# Editing a nanobody against a Streptomyces polyketide cyclase

The target, a polyketide cyclase from Streptomyces: MLGNHLAALNSGEADRIAADYAEDAIVVLPGKVVAGQEAIRDAFAENGAALPGARYATLSVTESSDLLLLEWQMDAHSVSVTDGIDTFLIYEGLIHRQTSRFTPVER

The starting nanobody, numbered sequentially along the chain: EVQLVESGGGLVQAGGSLRLSCAASGRLSSIYGIGWFRQAPGKERTFVARINWSDGSTYYADSVKGRFTISRDNAKNTVYLQMNSLKPEDTAIYYCAALEIPLYGLVYRYWGQGTQVTVSS

Computed backbone of the complex, before any changes:
């Protein structure tokens, strides 16, 4: 399930990425909430347009029951992330709740 | 939806100081932070500094660490770049830009017009 999500992220295809989310899923970032599958799709479309060719990689996965912690990194032409950390609540193969925090480093 | 206006650029001798201002208006609740970039003649635009809106955290390019300080005045929705110990290589057009984070990426979506800084030797 998470392996497919990272493959979807690396595809840059917003519809494919959004398909991993429940219709009423919520993503929380510092100071921001993205609520609903449509808003999530739109945010990923915007990410793909802004960071073409971004490459996401897993640093670690820790899982217990429906709770999953992902540590990740990303490289793009203008920016990188080395400290990404997300928590997911996953039910029936779909992401229902997610938090994310990372420090972008601009070039 | 967000407008940014820079001011404070000018001509200064090496070793001198300048303070740039970036006045922000519009829908500021969506902004993760405001950053400064610079573009020297014939060069790509490069990052200088960022201040995060929620917690005031600051980040600097290595080339300006210890010499430049980014700060903000929330009452005026204005971000400042205090530039000390200026060098001729700091000569550039300086732009402020508003950062949004749609999800995983970052997008500097709104940009000011730029203000020229010229450092003479």
């Amino acid at each position: 399930m998470l392996g497919n999500h990272l493959a979807a992220l690396n595809s840059g295809e917003a519809d494919r990425i959004a398909a991993d989310y429940a219709e009423d899923a919520i993503v929380v970032l510092p100071g921001k909430v993205v609520a609903g599958q449509e808003a999530i799709r739109d945010a990923f479309a915007e990410n793909g347009a802004a960071l073409p060719g971004a490459r996401y990689a897993t640093l670690s996965v820790t899982e217990s029951s429906d709770l999953l912690l992902l540590e990740w990194q990303m490289d793009a032409h203008s920016v990188s992330v080395t400290d990404g950390i997300d928590t997911f609540l996953i039910y029936e193969g779909l992401i229902h709740r997610q938090t994310s925090r990372f420090t972008p480093v601009e070039r | 939806e967000v407008q940014l206006v820079e001011s404070g650029g000018g001509l200064v001798q090496a070793g001198g100081s300048l303070r740039l201002s970036c006045a922000a208006s519009g829908r500021l609740s969506s902004i993760y932070g405001i950053g400064w970039f610079r573009q020297a003649p014939g060069k790509e635009r490069t990052f200088v500094a960022r201040i995060n809106w929620s917690d005031g955290s600051t980040y600097y390019a290595d080339s300006v660490k210890g010499r430049f300080t980014i700060s903000r005045d929330n009452a005026k929705n204005t971000v400042y770049l205090q530039m000390n110990s200026l060098k001729p290589e700091d000569t550039a057009i300086y732009y402020c830009a508003a950062l949004e984070i749609p999800l995983y990426g970052l997008v500097y979506r709104y940009w000011g017009q730029g203000t020229q800084v010229t450092v003479s030797s």

All structures and outcomes described here were predicted by computer, and none was measured.

## 1. Phenylalanine in place of Tyr104

Phenylalanine in place of Tyr104, in the binder's CDR3 loop, was predicted to be deleterious. The tyrosine lay among target residues Leu9, Phe44, Tyr56 and Trp72 and hydrogen-bonded to Asp86 and Gln98. Phenylalanine lacks the hydroxyl for those bonds, but this candidate could not be placed reliably, leaving the cause uncertain. The starting design remained the running best.

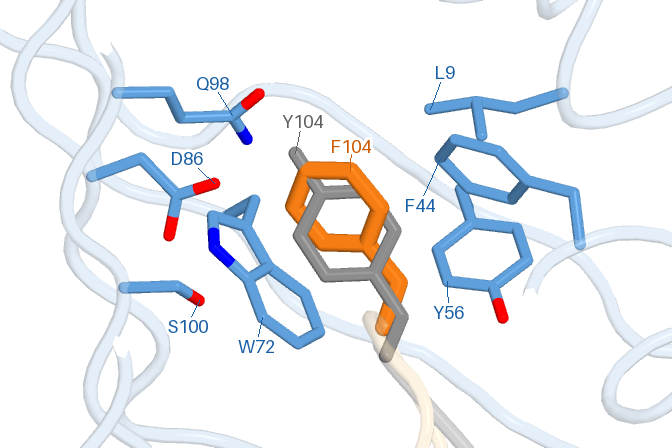
Phenylalanine (orange) in place of binder Tyr104 (gray), with target residues in blue, including Trp72, Asp86 and Gln98. Dashes in these pictures mark polar contacts in a single prediction; the description keeps to bonds found in a majority of the models.

## 2. Isoleucine in place of Leu106

With isoleucine in place of the binder's Leu106, also in CDR3, predicted binding was stronger. Leucine touched the target's Val79 and Pro104; isoleucine kept both and added Phe102. Branching closer to the backbone may have suited the shape of this hydrophobic patch. This candidate became the running best.

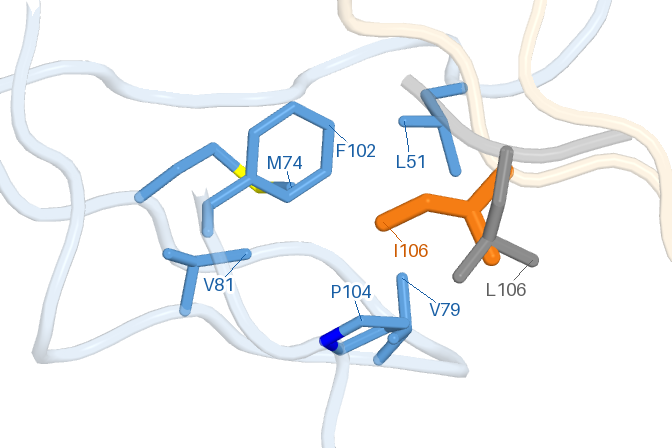
Isoleucine in place of binder Leu106, with target Val79, Phe102 and Pro104.

## 3. Threonine in place of Tyr104

Threonine in place of the binder's Tyr104 came out behind in the prediction. It hydrogen-bonded to the target's Tyr56 and still touched Trp72, but lost Leu9, Phe44, Asp86 and Gln98. The short side chain probably left much of this pocket empty, and the edit was dropped.

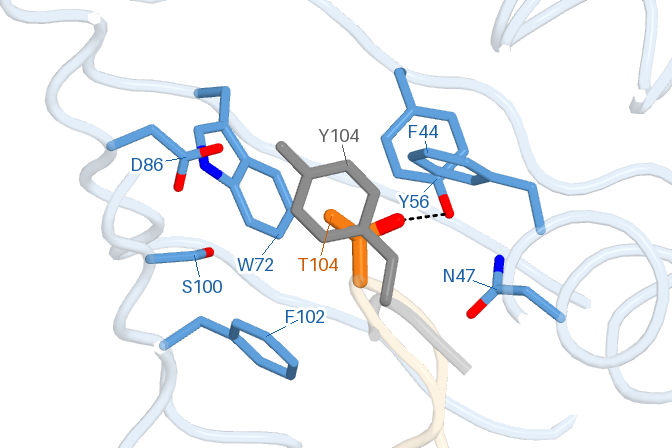
Threonine in place of binder Tyr104, with target Phe44, Tyr56 and Trp72.

## 4. Serine in place of Gly105

Serine in place of Gly105 in CDR3 was predicted to be neutral and was not kept. Glycine's backbone hydrogen bond to the target's Asn47 gave way to simple contact, while binder residues 103 and 104 formed backbone bonds to Asn47 instead. The binder's Ile101 lost its bond to target Lys32. Gains and losses apparently cancelled.

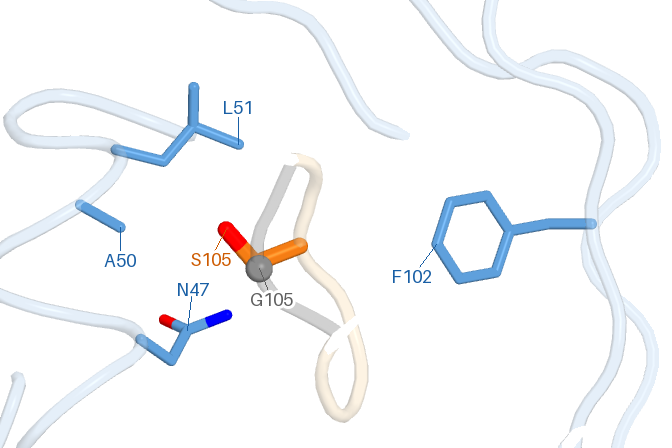
Serine in place of binder Gly105, with target Asn47, Ala50 and Leu51.

## 5. Aspartate in place of Ile106

Aspartate in place of the binder's Ile106 was predicted to destabilize the complex severely. Isoleucine had rested against the target's Val79, Phe102 and Pro104, whereas this candidate had no dependable binding arrangement. Burying a charge against nonpolar groups is costly, which may explain the result. Isoleucine stayed.

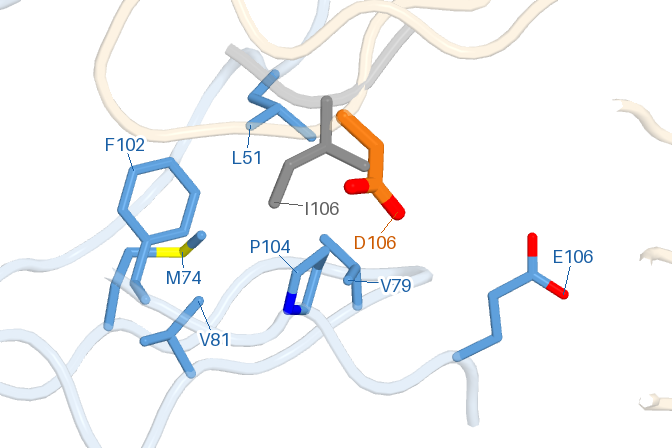
Aspartate in place of binder Ile106, with target Val79, Phe102 and Pro104.

## 6. Tryptophan in place of Tyr108

Predicted binding was weaker with tryptophan in place of Tyr108 in CDR3. Tyrosine both touched the target's Glu106 and hydrogen-bonded to it; tryptophan kept only the contact. The binder's Arg50 also stopped packing against that glutamate. The hydroxyl seemed a better partner here than the bulkier ring, and tyrosine was retained.

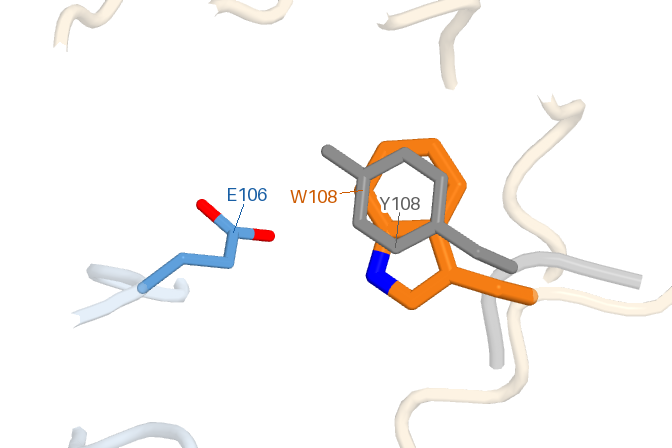
Tryptophan in place of binder Tyr108, with target Glu106.

## 7. Leucine in place of Tyr108

Leucine in place of the binder's Tyr108 came out far behind the running best in the prediction. Leucine offers neither an aromatic ring nor a side-chain hydrogen bond to the target's Glu106. Losing both may have cost more than losing the bond alone, though the modelled complex was too uncertain to show this.

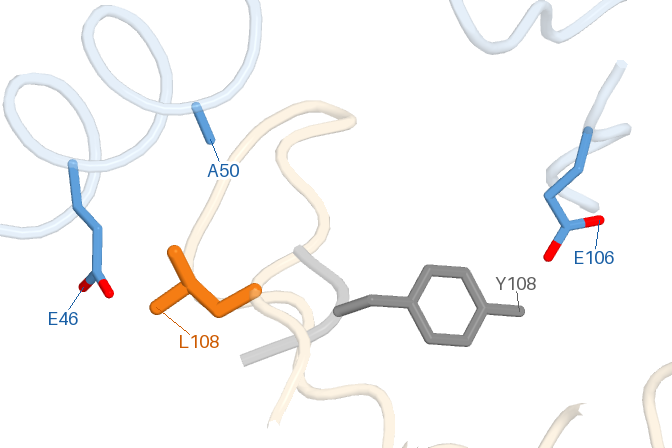
Leucine in place of binder Tyr108, overlaid on the earlier design's pose, with target Glu46, Ala50 and Glu106.

## 8. Methionine in place of Ile106

Methionine in place of the binder's Ile106 was predicted to be deleterious. It kept the target's Val79 and Pro104 but exchanged Phe102 for Glu106. Hydrophobicity alone did not seem sufficient: a long, flexible chain may fit less well than a compact, branched one. The running best was unchanged.

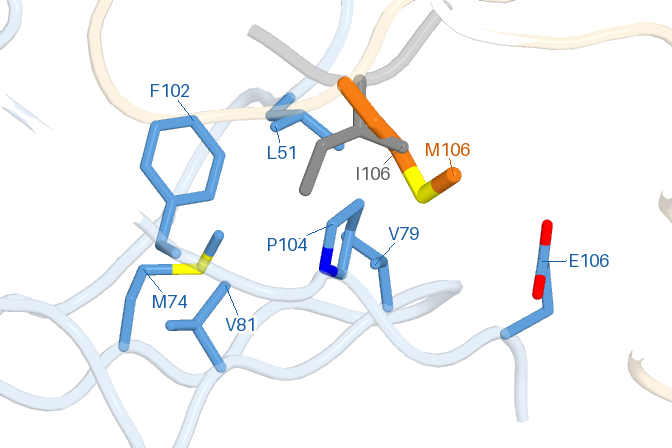
Methionine in place of binder Ile106, with target Val79, Phe102, Pro104 and Glu106.

## 9. Isoleucine in place of Arg50

With isoleucine in place of Arg50, in the binder's CDR2, predicted binding was much weaker. Arginine formed a salt bridge with the target's Glu106 and a hydrogen bond to the backbone of its Pro104. An isoleucine side chain can make neither, a plausible cause, although no trustworthy placement emerged for this candidate. Arginine stayed.

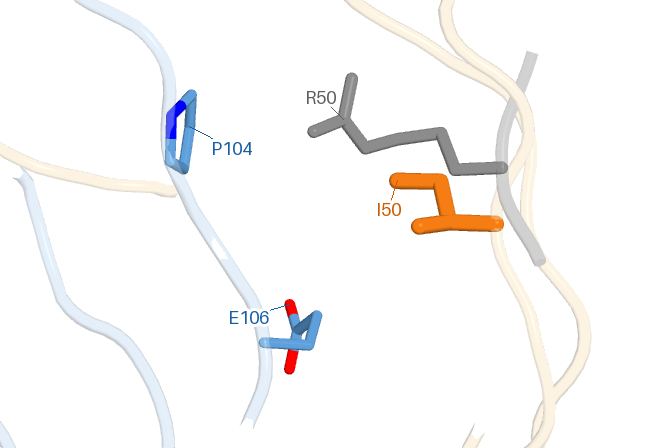
Isoleucine in place of binder Arg50, with target Pro104 and Glu106.

## 10. Phenylalanine in place of Leu103

Phenylalanine in place of Leu103 in CDR3 was predicted to destabilize the complex. The ring kept the target's Val27, Ala43 and Phe44 and traded Leu29 for Ile40. Elsewhere the loop lost contacts with target Glu46, Asn47 and Phe102, despite gaining a backbone bond to Tyr56. The extra bulk may have displaced its neighbours, and the edit was set aside.

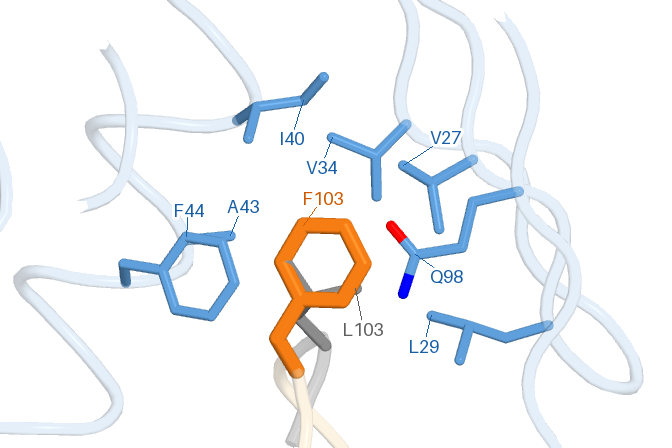
Phenylalanine in place of binder Leu103, with target Val27, Leu29, Ile40 and Phe44.

## 11. Valine in place of Pro102

Valine in place of Pro102 in CDR3 was predicted to be beneficial. Proline touched the target's Glu46 and made a backbone hydrogen bond to Asn47; valine simply leaned on Asn47. The binder's Tyr104 gained a backbone bond to target Tyr56, and its Val107 reached target Glu46.

Other contacts disappeared, however, and the binder's Arg109 approached the like-charged target Lys32, so the contacts gave no clear explanation. Removing proline's ring may have let the loop settle differently. Valine joined Ile106 in the running best.

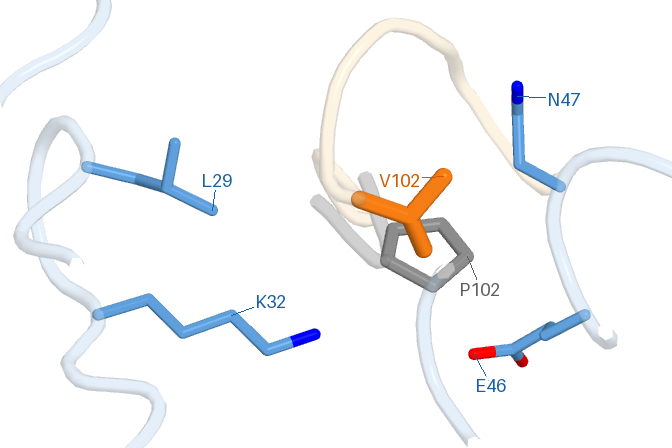
Valine in place of binder Pro102, with target Lys32, Glu46 and Asn47.

## 12. Leucine in place of Tyr59

Leucine in place of Tyr59 in CDR2 came out ahead in the prediction. Tyrosine only grazed the target's Thr103, whereas leucine sat against Val105 and Glu106. The binder's framework residue Phe47 also reached target Arg107, and its Ile106 reached target Glu106. The smaller side chain probably let the target's C-terminal stretch lie closer. The edit was carried forward.

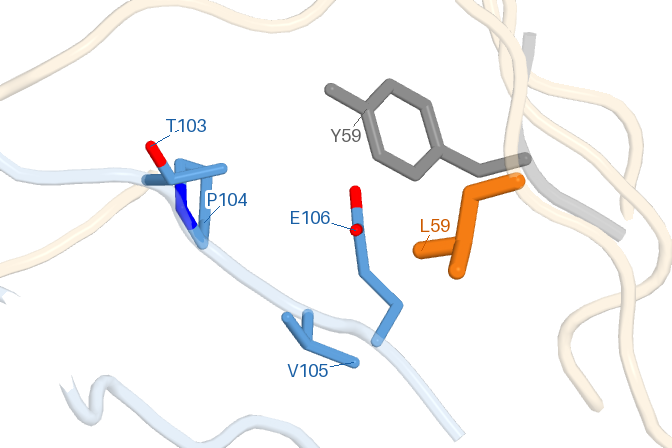
Leucine in place of binder Tyr59, with target Thr103, Val105 and Glu106.

## 13. Phenylalanine in place of Tyr104, revisited

On the updated running best, phenylalanine in place of the binder's Tyr104 was predicted to be neutral. It lost the hydrogen bonds to the target's Asp86 and Gln98 but added contacts with His5 and Leu70, which may have compensated. Tyrosine stayed. The same edit had come out behind in candidate 1, suggesting that its effect depended on the surrounding sequence.

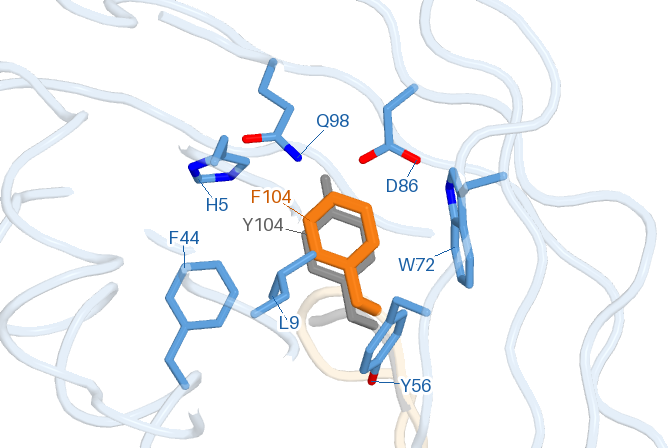
Phenylalanine in place of binder Tyr104, with target His5, Trp72, Asp86 and Gln98.

## 14. Threonine in place of Tyr104, revisited

Threonine in place of the binder's Tyr104 again weakened predicted binding and was discarded. It hydrogen-bonded to the target's Asn47 and Tyr56 but gave up Leu9, Phe44, Trp72, Asp86 and Gln98. New polar bonds apparently could not replace a pocket-filling ring.

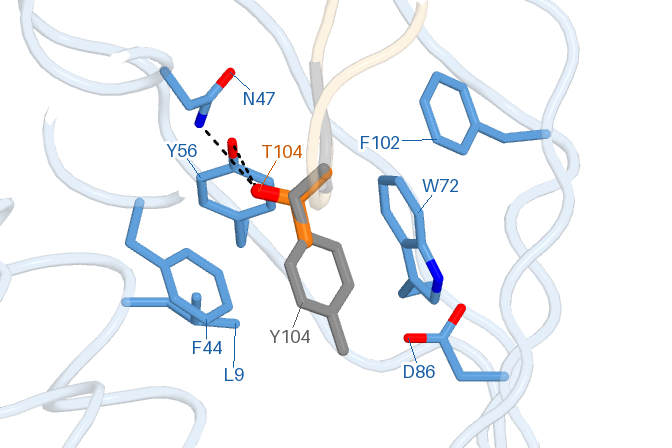
Threonine in place of binder Tyr104, with target Asn47, Tyr56 and Trp72.

## 15. Arginine in place of Tyr104

Arginine in place of the binder's Tyr104 was predicted to be deleterious. It formed a salt bridge with the target's Asp86 and kept Leu9, Tyr56 and Trp72, but lost Phe44 and Gln98. The salt bridge probably did not repay the cost of burying a charge in a largely nonpolar pocket. The running best kept tyrosine.

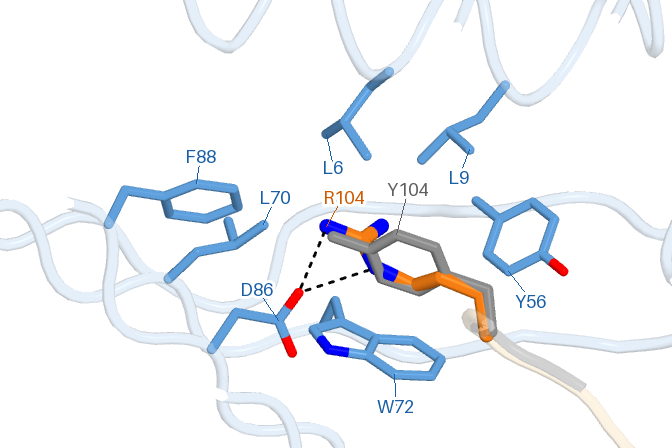
Arginine in place of binder Tyr104, with target Leu9, Trp72 and Asp86.

## 16. Phenylalanine in place of Leu59

Phenylalanine in place of the binder's Leu59 fell behind the running best in the prediction. It touched the target's Thr103 instead of Val105 and Glu106, and the contacts that binder Phe47 and Ile106 had gained with leucine disappeared. The resemblance to the original tyrosine suggested that an aromatic ring fitted poorly here.

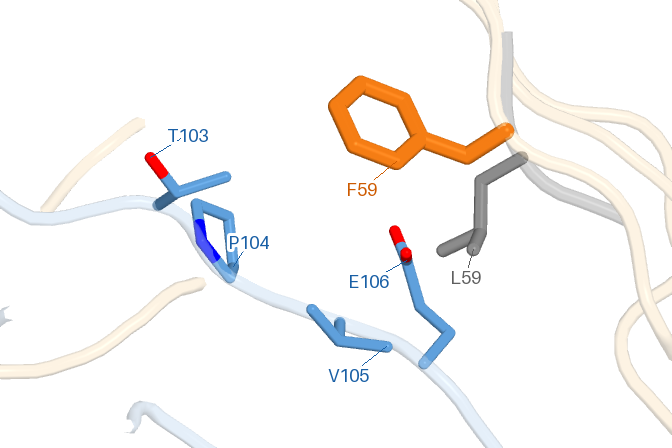
Phenylalanine in place of binder Leu59, with target Thr103, Val105 and Glu106.

## 17. Glycine in place of Asp55

Glycine in place of Asp55 in CDR2 left predicted binding about the same. Neither residue made a consistent contact with the target, which probably explains why removing a charge mattered so little. The edit was not adopted.

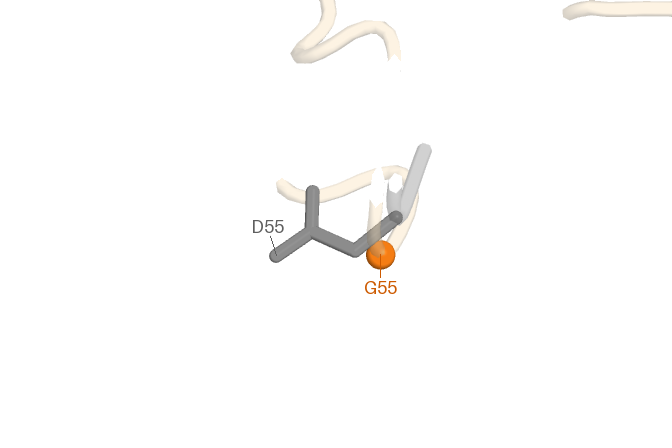
Glycine in place of binder Asp55, with no target residue near enough to draw.

## 18. Glycine in place of Leu59

Glycine in place of the binder's Leu59 was predicted to be strongly deleterious. Without a side chain, the position lost the target's Val105 and Glu106, and binder Phe47 lost target Arg107. Together with the aromatic variants, this pointed to a preference for intermediate size. Leucine was retained.

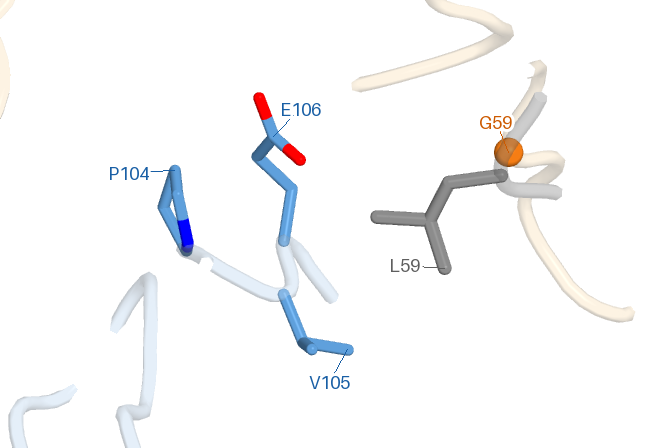
Glycine in place of binder Leu59, with target Pro104, Val105 and Glu106.

## 19. Leucine in place of Ile106

Leucine in place of the binder's Ile106, restoring the starting residue, made predicted binding much weaker. It kept the target's Val79 and Pro104 but exchanged Glu106 for Leu51. Binder Phe47 and Arg50 also lost packing against target Arg107 and Glu106, respectively. Isoleucine no longer touched target Phe102 at this stage, so its advantage more likely lay in overall shape than in that one contact. The edit was rejected.

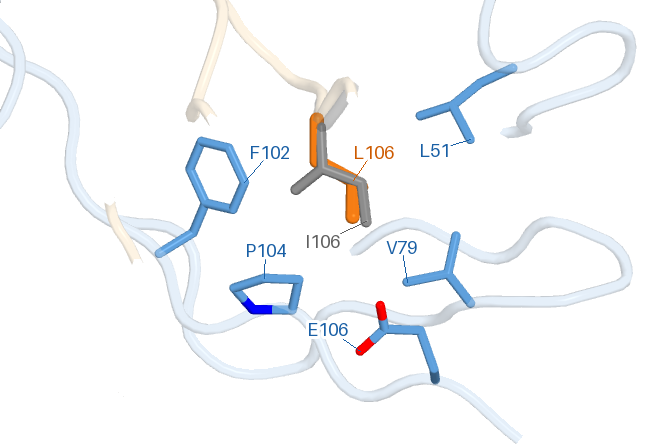
Leucine in place of binder Ile106, with target Leu51, Val79, Pro104 and Glu106.

## The resulting design

The overall best was candidate 12, which came out far ahead of the start in the prediction and had a confidently modelled interface. It carried leucine in place of Tyr59, valine in place of Pro102 and isoleucine in place of Leu106.

Its sequence: EVQLVESGGGLVQAGGSLRLSCAASGRLSSIYGIGWFRQAPGKERTFVARINWSDGSTLYADSVKGRFTISRDNAKNTVYLQMNSLKPEDTAIYYCAALEIVLYGIVYRYWGQGTQVTVSS

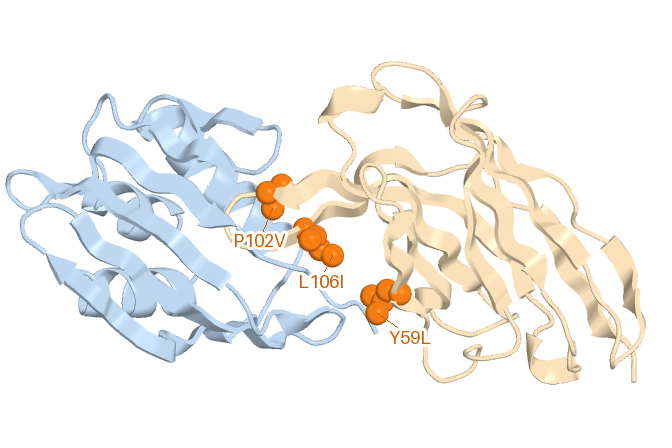
The whole final complex, with the target pale blue, the binder pale orange and the side chains that differ from the start as orange spheres.

## What this target wants from a binder

The predictions favored a CDR3 that filled the target's pocket with an aromatic ring at binder position 104. Tyrosine also bonded to target Asp86 and Gln98, and phenylalanine matched it only in the later background. Around that anchor, the binder did best with branched hydrophobic residues: valine over proline at 102, leucine over phenylalanine at 103, and isoleucine over leucine or methionine at 106.

They also favored a close hold on the target's C-terminal stretch, especially Glu106. The binder's Arg50 supplied a salt bridge, its Tyr108 a hydrogen bond and its Leu59 a medium-sized nonpolar surface.

In the binder, the predictions argued against threonine or arginine at 104, a negative charge at 106, an aromatic ring or glycine at 59, and giving up the polar contacts made by Arg50 and Tyr108.